# Side-chain edits in a minibinder for an RNA 2',3'-cyclic phosphodiesterase

The target is the RNA 2',3'-cyclic phosphodiesterase from Aquibacillus.

Target sequence: MTQSAHYFVAVPVNDFIQQWLEDWQIQLNKDSNVSYKNWTHPNDLHITLKFLGPVPEDKVENLTVKLDQISIKSFNLTIGQLETFGNPNKPRVLFAGVKKTQPLQHLFEKVEETCAQLGFQKESRGYRPHVTLAKKWSGGVLSDTTLMDIQSTFVETKEFYVNHFVVYRINPNKSPKYEVIKVLELT

Starting minibinder sequence: GMSDKEIEERVEEMFDEYDGEFPVNLDQYLDGYKASGGEISKELKEKLRKKFLKEKKKILKEEKNQ

The two are predicted to dock like this:
């Protein structure tokens, strides 16, 4: 009975940010113009650093040891405002933006370098940090005015102190579905 | 092992988890699956490659059109 577990490396949001973004999700889910098949469970809200895909258990253990050697100072992030990926008339992904600052970019690069040493190819596209709120659009076709009006209600930003990142295992049959298997402290 | 259908469902789940970005190399993804004891036929591998390329093109087109 062989099953491939999927893993990724991420910064989980803290309780304050989780409650704030959960309130956004509640408000957006009630908007008659907004419909998504998949809403991120509030306990699963995160900023992705690296998707790994299926990984053998012994390679995961080696990866966590290597990631633990990263020495980066804790830093603040700015989260917000509401944004989307994809066609603005049928926005594929609904997310809270994350300002790409030098410390966040540096953490991303160290994680990429560490994973590359273990055979995980670096992403060819630029890093676009974000916190996914919902995905798989299931609503009607929006006008550009409708999307802009929705976004104008969610313009607040908040600061978030980052002092750790994690390796997540994905458990697709659970809710919440992300299991922390290693906590990696910043300095 | 997983059936062909189960493998396809796991690939679609990974698309969902990556927020519309897929790992750069399908072969790297399948190598991890095989290293975990999985098996994949040549036919399924080619089907998945076509599916990956189709989804990637769709996402890129959507982002260009805004």

All structures and binding outcomes here are computational predictions, and none has been measured.

## R10H and E17F

Both edits fall in helix 1. Binder R10 hydrogen-bonds to target H6 and the S4 backbone, while E17 lies against target F51, I170 and Y178, salt-bridging K177 and hydrogen-bonding to Y178. The pair is predicted to impair binding. No reliable placement on the target emerges, so lost polar contacts are only a possible cause. The starting sequence remains the working design.

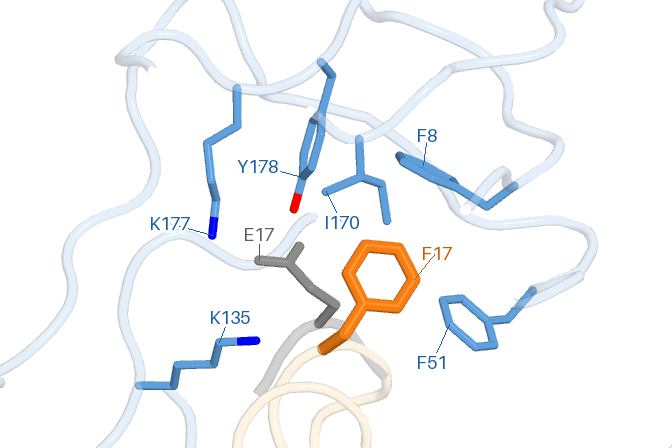
E17F, with the old side chain in gray, the new one in orange, and target residues including F51, K177 and Y178 in blue. Throughout, dashed lines are the polar contacts of just the one model drawn; the discussion ignores those that don't recur across predictions.

## E17A and Q66E

Binder E17, the partner of target K177 and Y178, becomes alanine, and terminal Q66, which grazes target G86, becomes glutamate. The predicted effect is negative. The bound arrangement is uncertain, though alanine cannot supply glutamate's salt bridge or side-chain hydrogen bond. Neither edit is kept.

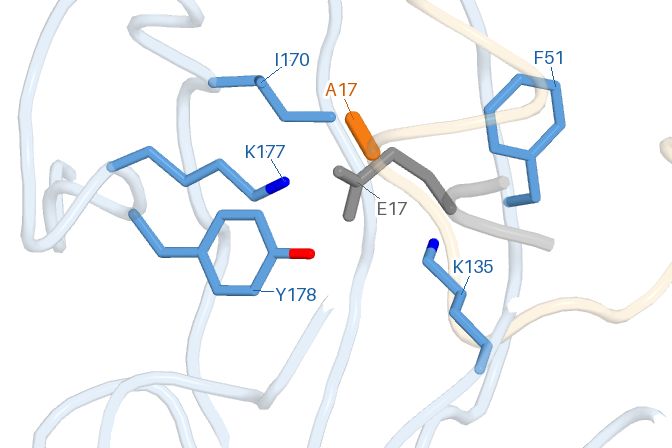
E17A with target F51, K177 and Y178.

## A35E and G38I

Binder A35 in helix 2 rests on target P56, and loop residue G38 has no lasting contact. This design is predicted to bind more tightly and becomes the working design. E35 keeps the P56 contact and adds a salt bridge to target K59, while I38 brushes target S4. The new charge pair is a plausible cause, although neither edit is tested alone.

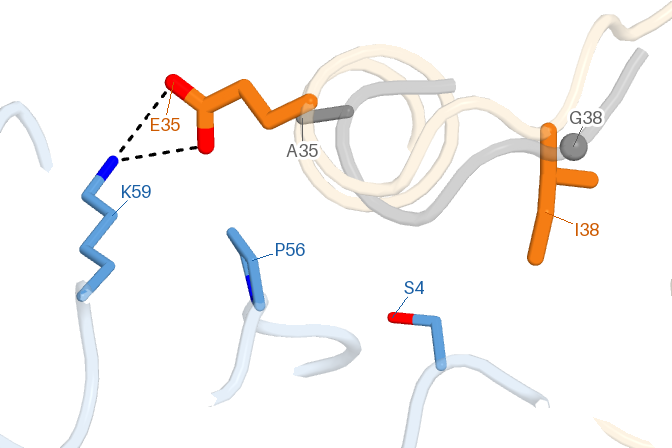
A35E and G38I with target S4, P56 and K59.

## E35A and G37R

Binder E35 reverts to alanine where it meets target P56 and K59, and arginine replaces G37, a loop residue without a steady partner. The edits are predicted to impair binding greatly and are dropped. A35 still touches P56, but the salt bridge disappears and R37 finds no partner. This fits a role for the bridge, though the loop may also need glycine's flexibility.

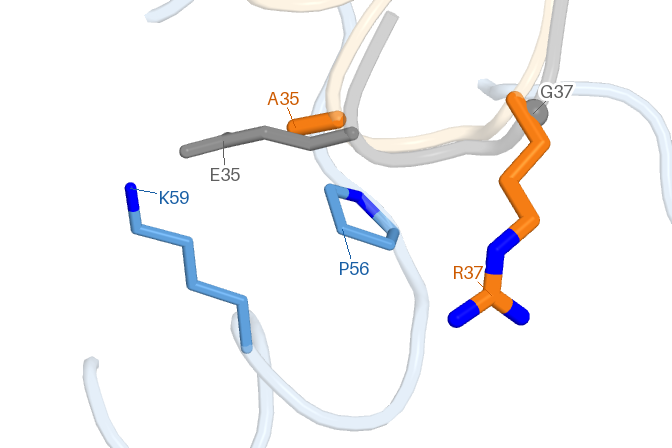
E35A and G37R with target P56 and K59.

## Q28K and G32A

In helix 2, binder Q28 lies against target F120 and Q121, and G32 skims target S4, P54 and P56. Much weaker binding is predicted, so the working design stands. K28 only grazes target G119 and Q121, while A32 presses on P54. Lysine may fit poorly, or the added methyl may displace the helix, whose Y29 and Y33 both lose contacts.

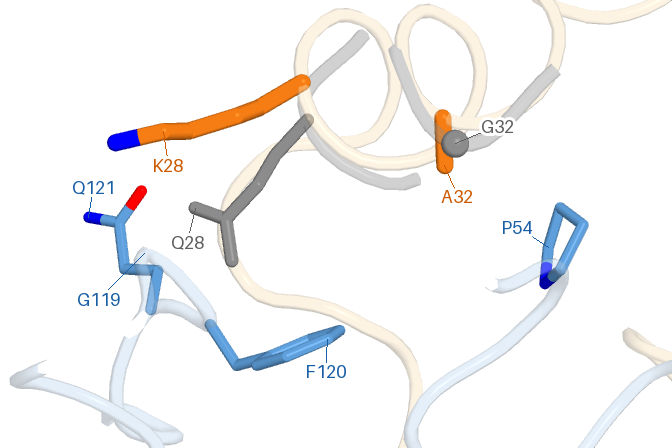
Q28K and G32A with target P54, F120 and Q121.

## P23F

Binder P23, in the loop after helix 1, lightly touches target E123. Phenylalanine here is predicted to improve binding and is carried forward. Its backbone hydrogen-bonds to E123, and it lies against target R125. Replacing proline frees a backbone NH, and aromatic rings pair well with arginine, so both features may help.

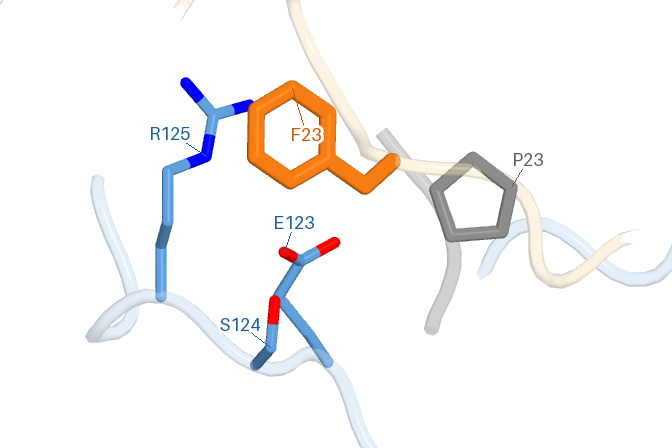
P23F with target E123, S124 and R125.

## S36H and I38V

Binder S36 in helix 2 hydrogen-bonds to target S4, and I38 brushes target T2, Q3 and S4. The predicted effect is strongly negative, and both edits are discarded. H36 retains the hydrogen bond and leans on target S4 and P56, whereas V38 makes no lasting contact. Histidine may crowd the site, or valine may be too short to reach the target's N-terminus.

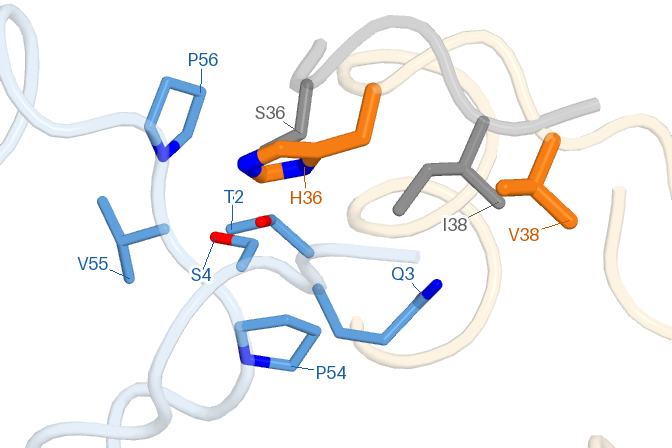
S36H and I38V with target T2, Q3, S4 and P56.

## G20S and E62N

The backbone of binder loop residue G20 hydrogen-bonds to target R125. E62, in helix 3, salt-bridges target R92 and contacts G86 and N87. This design is predicted to bind far more weakly and is set aside. S20 keeps the backbone bond and gains a hydrogen bond to R92, but N62 loses the bridge and binder D19 loses its hold on R92. Disruption around this arginine is a likely cause.

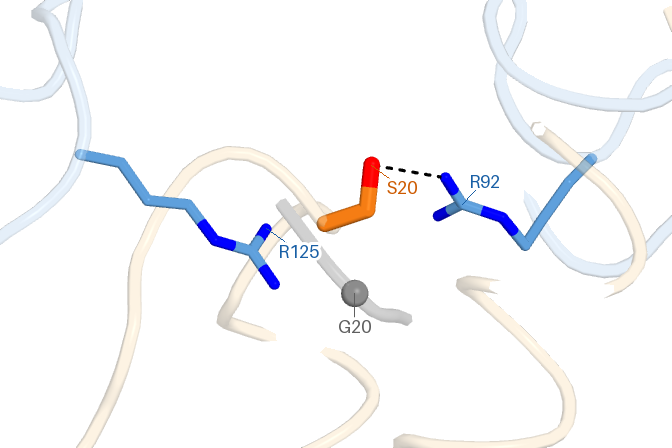
G20S with target R92 and R125.

## F23Q

Glutamine replaces binder F23, which rests on target R125 and bonds through its backbone to target E123. The edit is predicted to impair binding, so F23 stays. Q23 preserves the backbone bond and adds a hydrogen bond to target S124, but gives up the R125 contact. The ring therefore seems to offer something beyond the removal of proline.

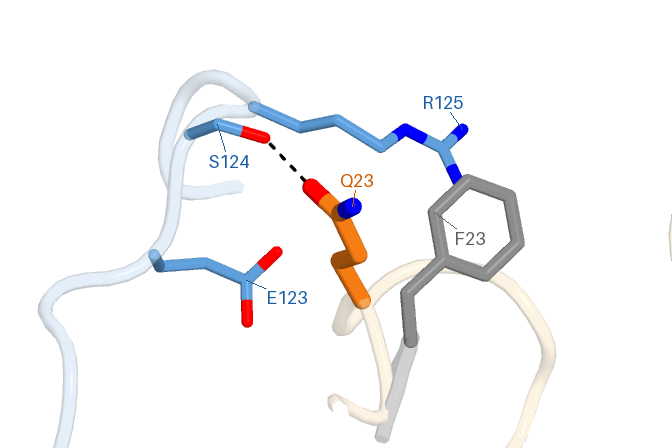
F23Q with target E123, S124 and R125.

## G1H and E17Q

Binder G1 grazes target M1, while E17 salt-bridges target K177 and hydrogen-bonds to Y178 and, through its backbone, K135. Weaker binding is predicted, and neither edit is retained. H1 has no steady partner, and Q17 lies against target F51 without those polar contacts. Since glutamine is nearly glutamate's size, the missing charge may matter, though every edit at position 17 comes with another change.

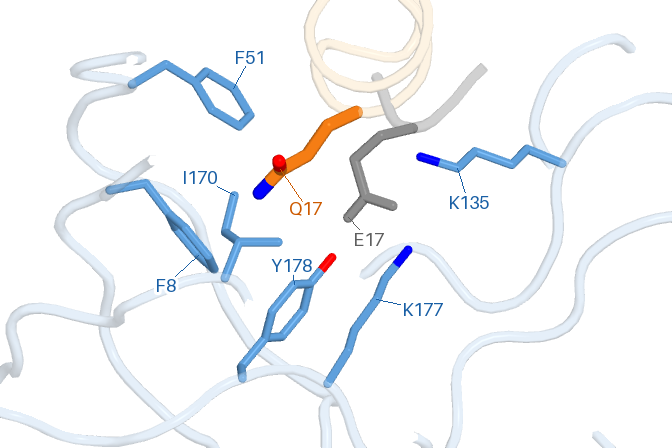
E17Q with target F51, K135, K177 and Y178.

## Y18R and Y29S

Binder Y18 in helix 1 just reaches target K135, and Y29 in helix 2 contacts target P54 and hydrogen-bonds to H6. The predicted effect is positive, and both edits enter the working design. R18 settles against target F51, while S29 keeps only the P54 contact. Binder M14 and E17 regain contact with target H6 and F51, respectively, suggesting that helix 1 sits better once the rings are gone.

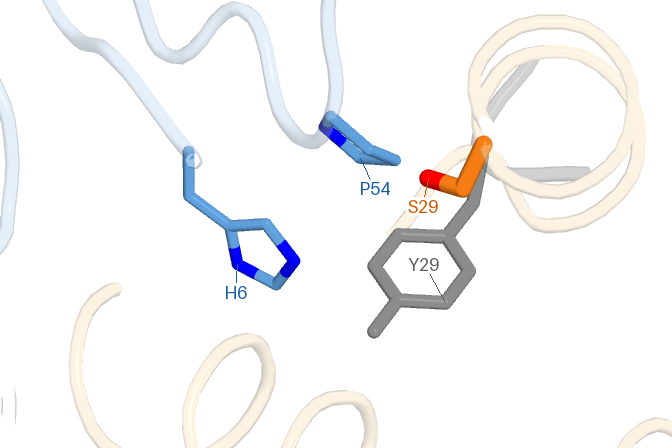
Y29S with target H6 and P54.

## R18Y and Q28E

Binder R18, against target F51, returns to tyrosine. Q28, which contacts target F120 and hydrogen-bonds to the Q121 backbone, becomes glutamate. Together they are predicted to impair binding severely and are not kept. Both new residues preserve those interactions, so the contacts do not explain the drop, although both edits make the binder more negative.

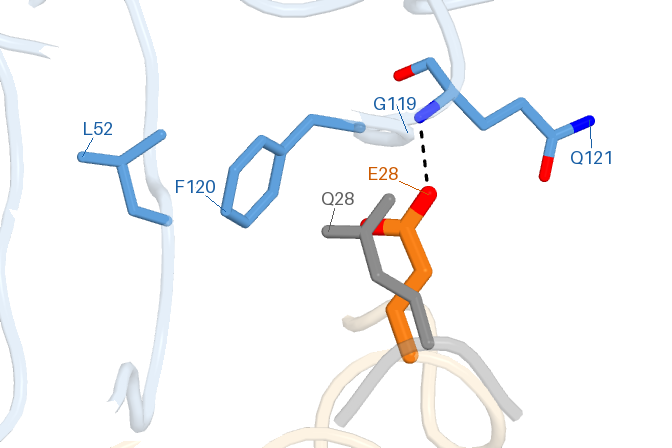
Q28E with target F120 and Q121.

## E13R

This edit reverses the charge of binder E13, which touches target P172 from helix 1. The design is predicted to bind more weakly, and E13 stays. R13 still meets P172, but binder E17 loses its contact with target F51 and its bridge to K177. An arginine one helical turn away may draw E17 from these partners.

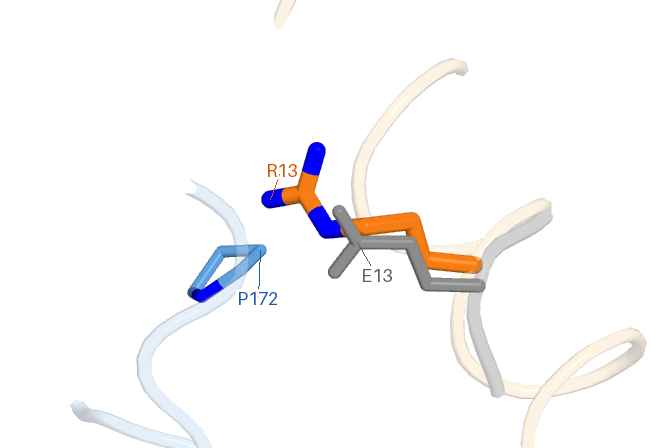
E13R with target P172.

## E21Q and I59K

Binder loop residue E21 contacts target F85 and H130, and I59 in helix 3 lies against target R92. A large negative effect is predicted, leaving the working design unchanged. Q21 contacts target R128 and H130, while K59 puts a positive charge beside R92. Repulsion is a likely contributor, though its effect cannot be separated from that of E21Q.

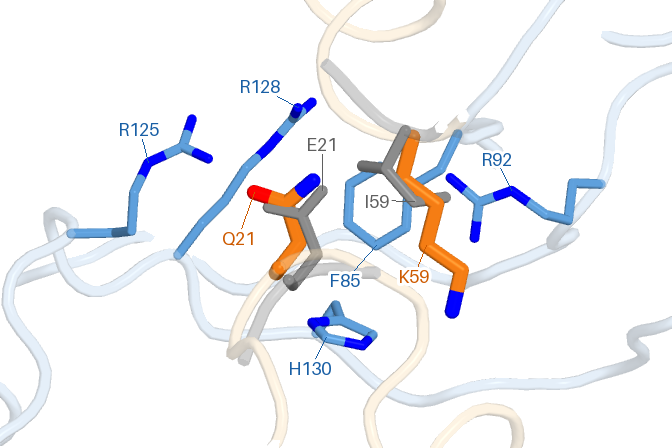
E21Q and I59K with target F85, R92, R128 and H130.

## D16E

Binder D16 in helix 1 nestles against target K136, forms a salt bridge with it, and bonds through its backbone to target K135. Lengthening it by one methylene is predicted to impair binding greatly, so D16 is retained. E16 keeps both polar interactions but loses the close packing, and binder E17 and F22 lose contact with target F51. Side-chain length appears to matter even when charge is conserved.

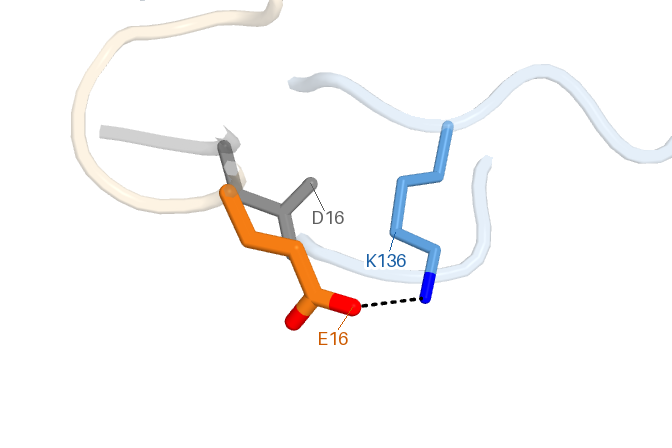
D16E with target K136.

## G1S

Binder G1 shares a backbone hydrogen bond with target T2. Serine leaves predicted binding essentially unchanged and is not adopted. S1 makes no lasting contact, suggesting that this terminal bond contributes little.

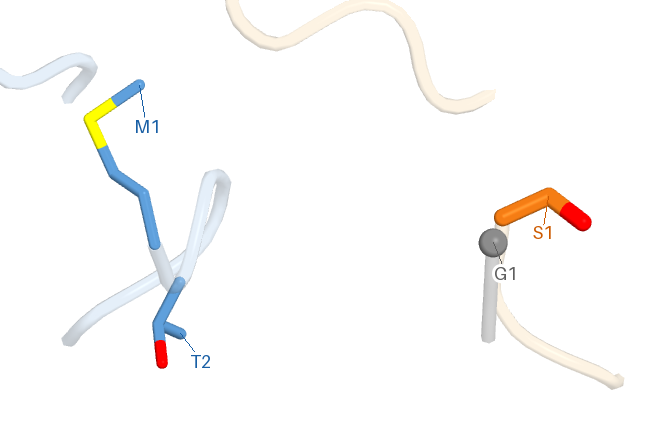
G1S with target M1 and T2.

## The design with Y18R, P23F, Y29S, A35E and G38I

The best design carries these five edits. Its interface is modelled with confidence, and it is predicted to bind far more tightly than the starting design.

Final sequence: GMSDKEIEERVEEMFDERDGEFFVNLDQSLDGYKESGIEISKELKEKLRKKFLKEKKKILKEEKNQ

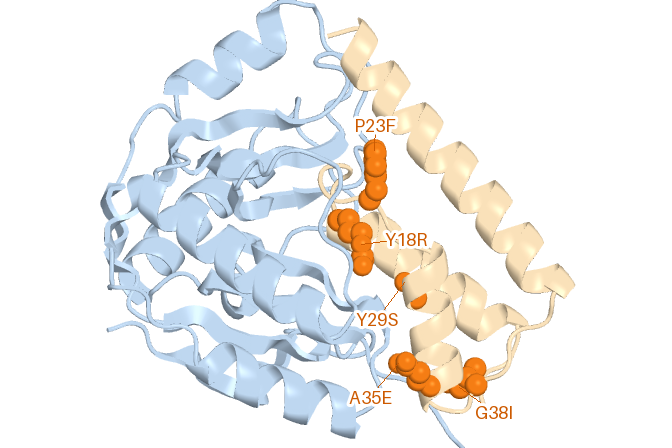
The final complex, with the target in pale blue, the binder in pale orange, and side chains that differ from the start as orange spheres.

The predictions favor acidic binder residues facing the target's basic ones: D16 with K136, E17 with K177, E35 with K59 and E62 with R92. Binder D19 and F22 also sit in the interface, against target H130 and F51 respectively, but are untested. Single edits support the short aspartate at binder position 16, an aromatic ring at 23, and glutamate over arginine at 13. Paired edits point less firmly to arginine at 18 with serine at 29, glutamine at 28, serine at 36, isoleucine at 38 and 59, and glycine at 20, 32 and 37. The predictions argue against neutralizing the salt-bridging acids, placing positive charge beside target R92, or assuming that a conservative edit is harmless.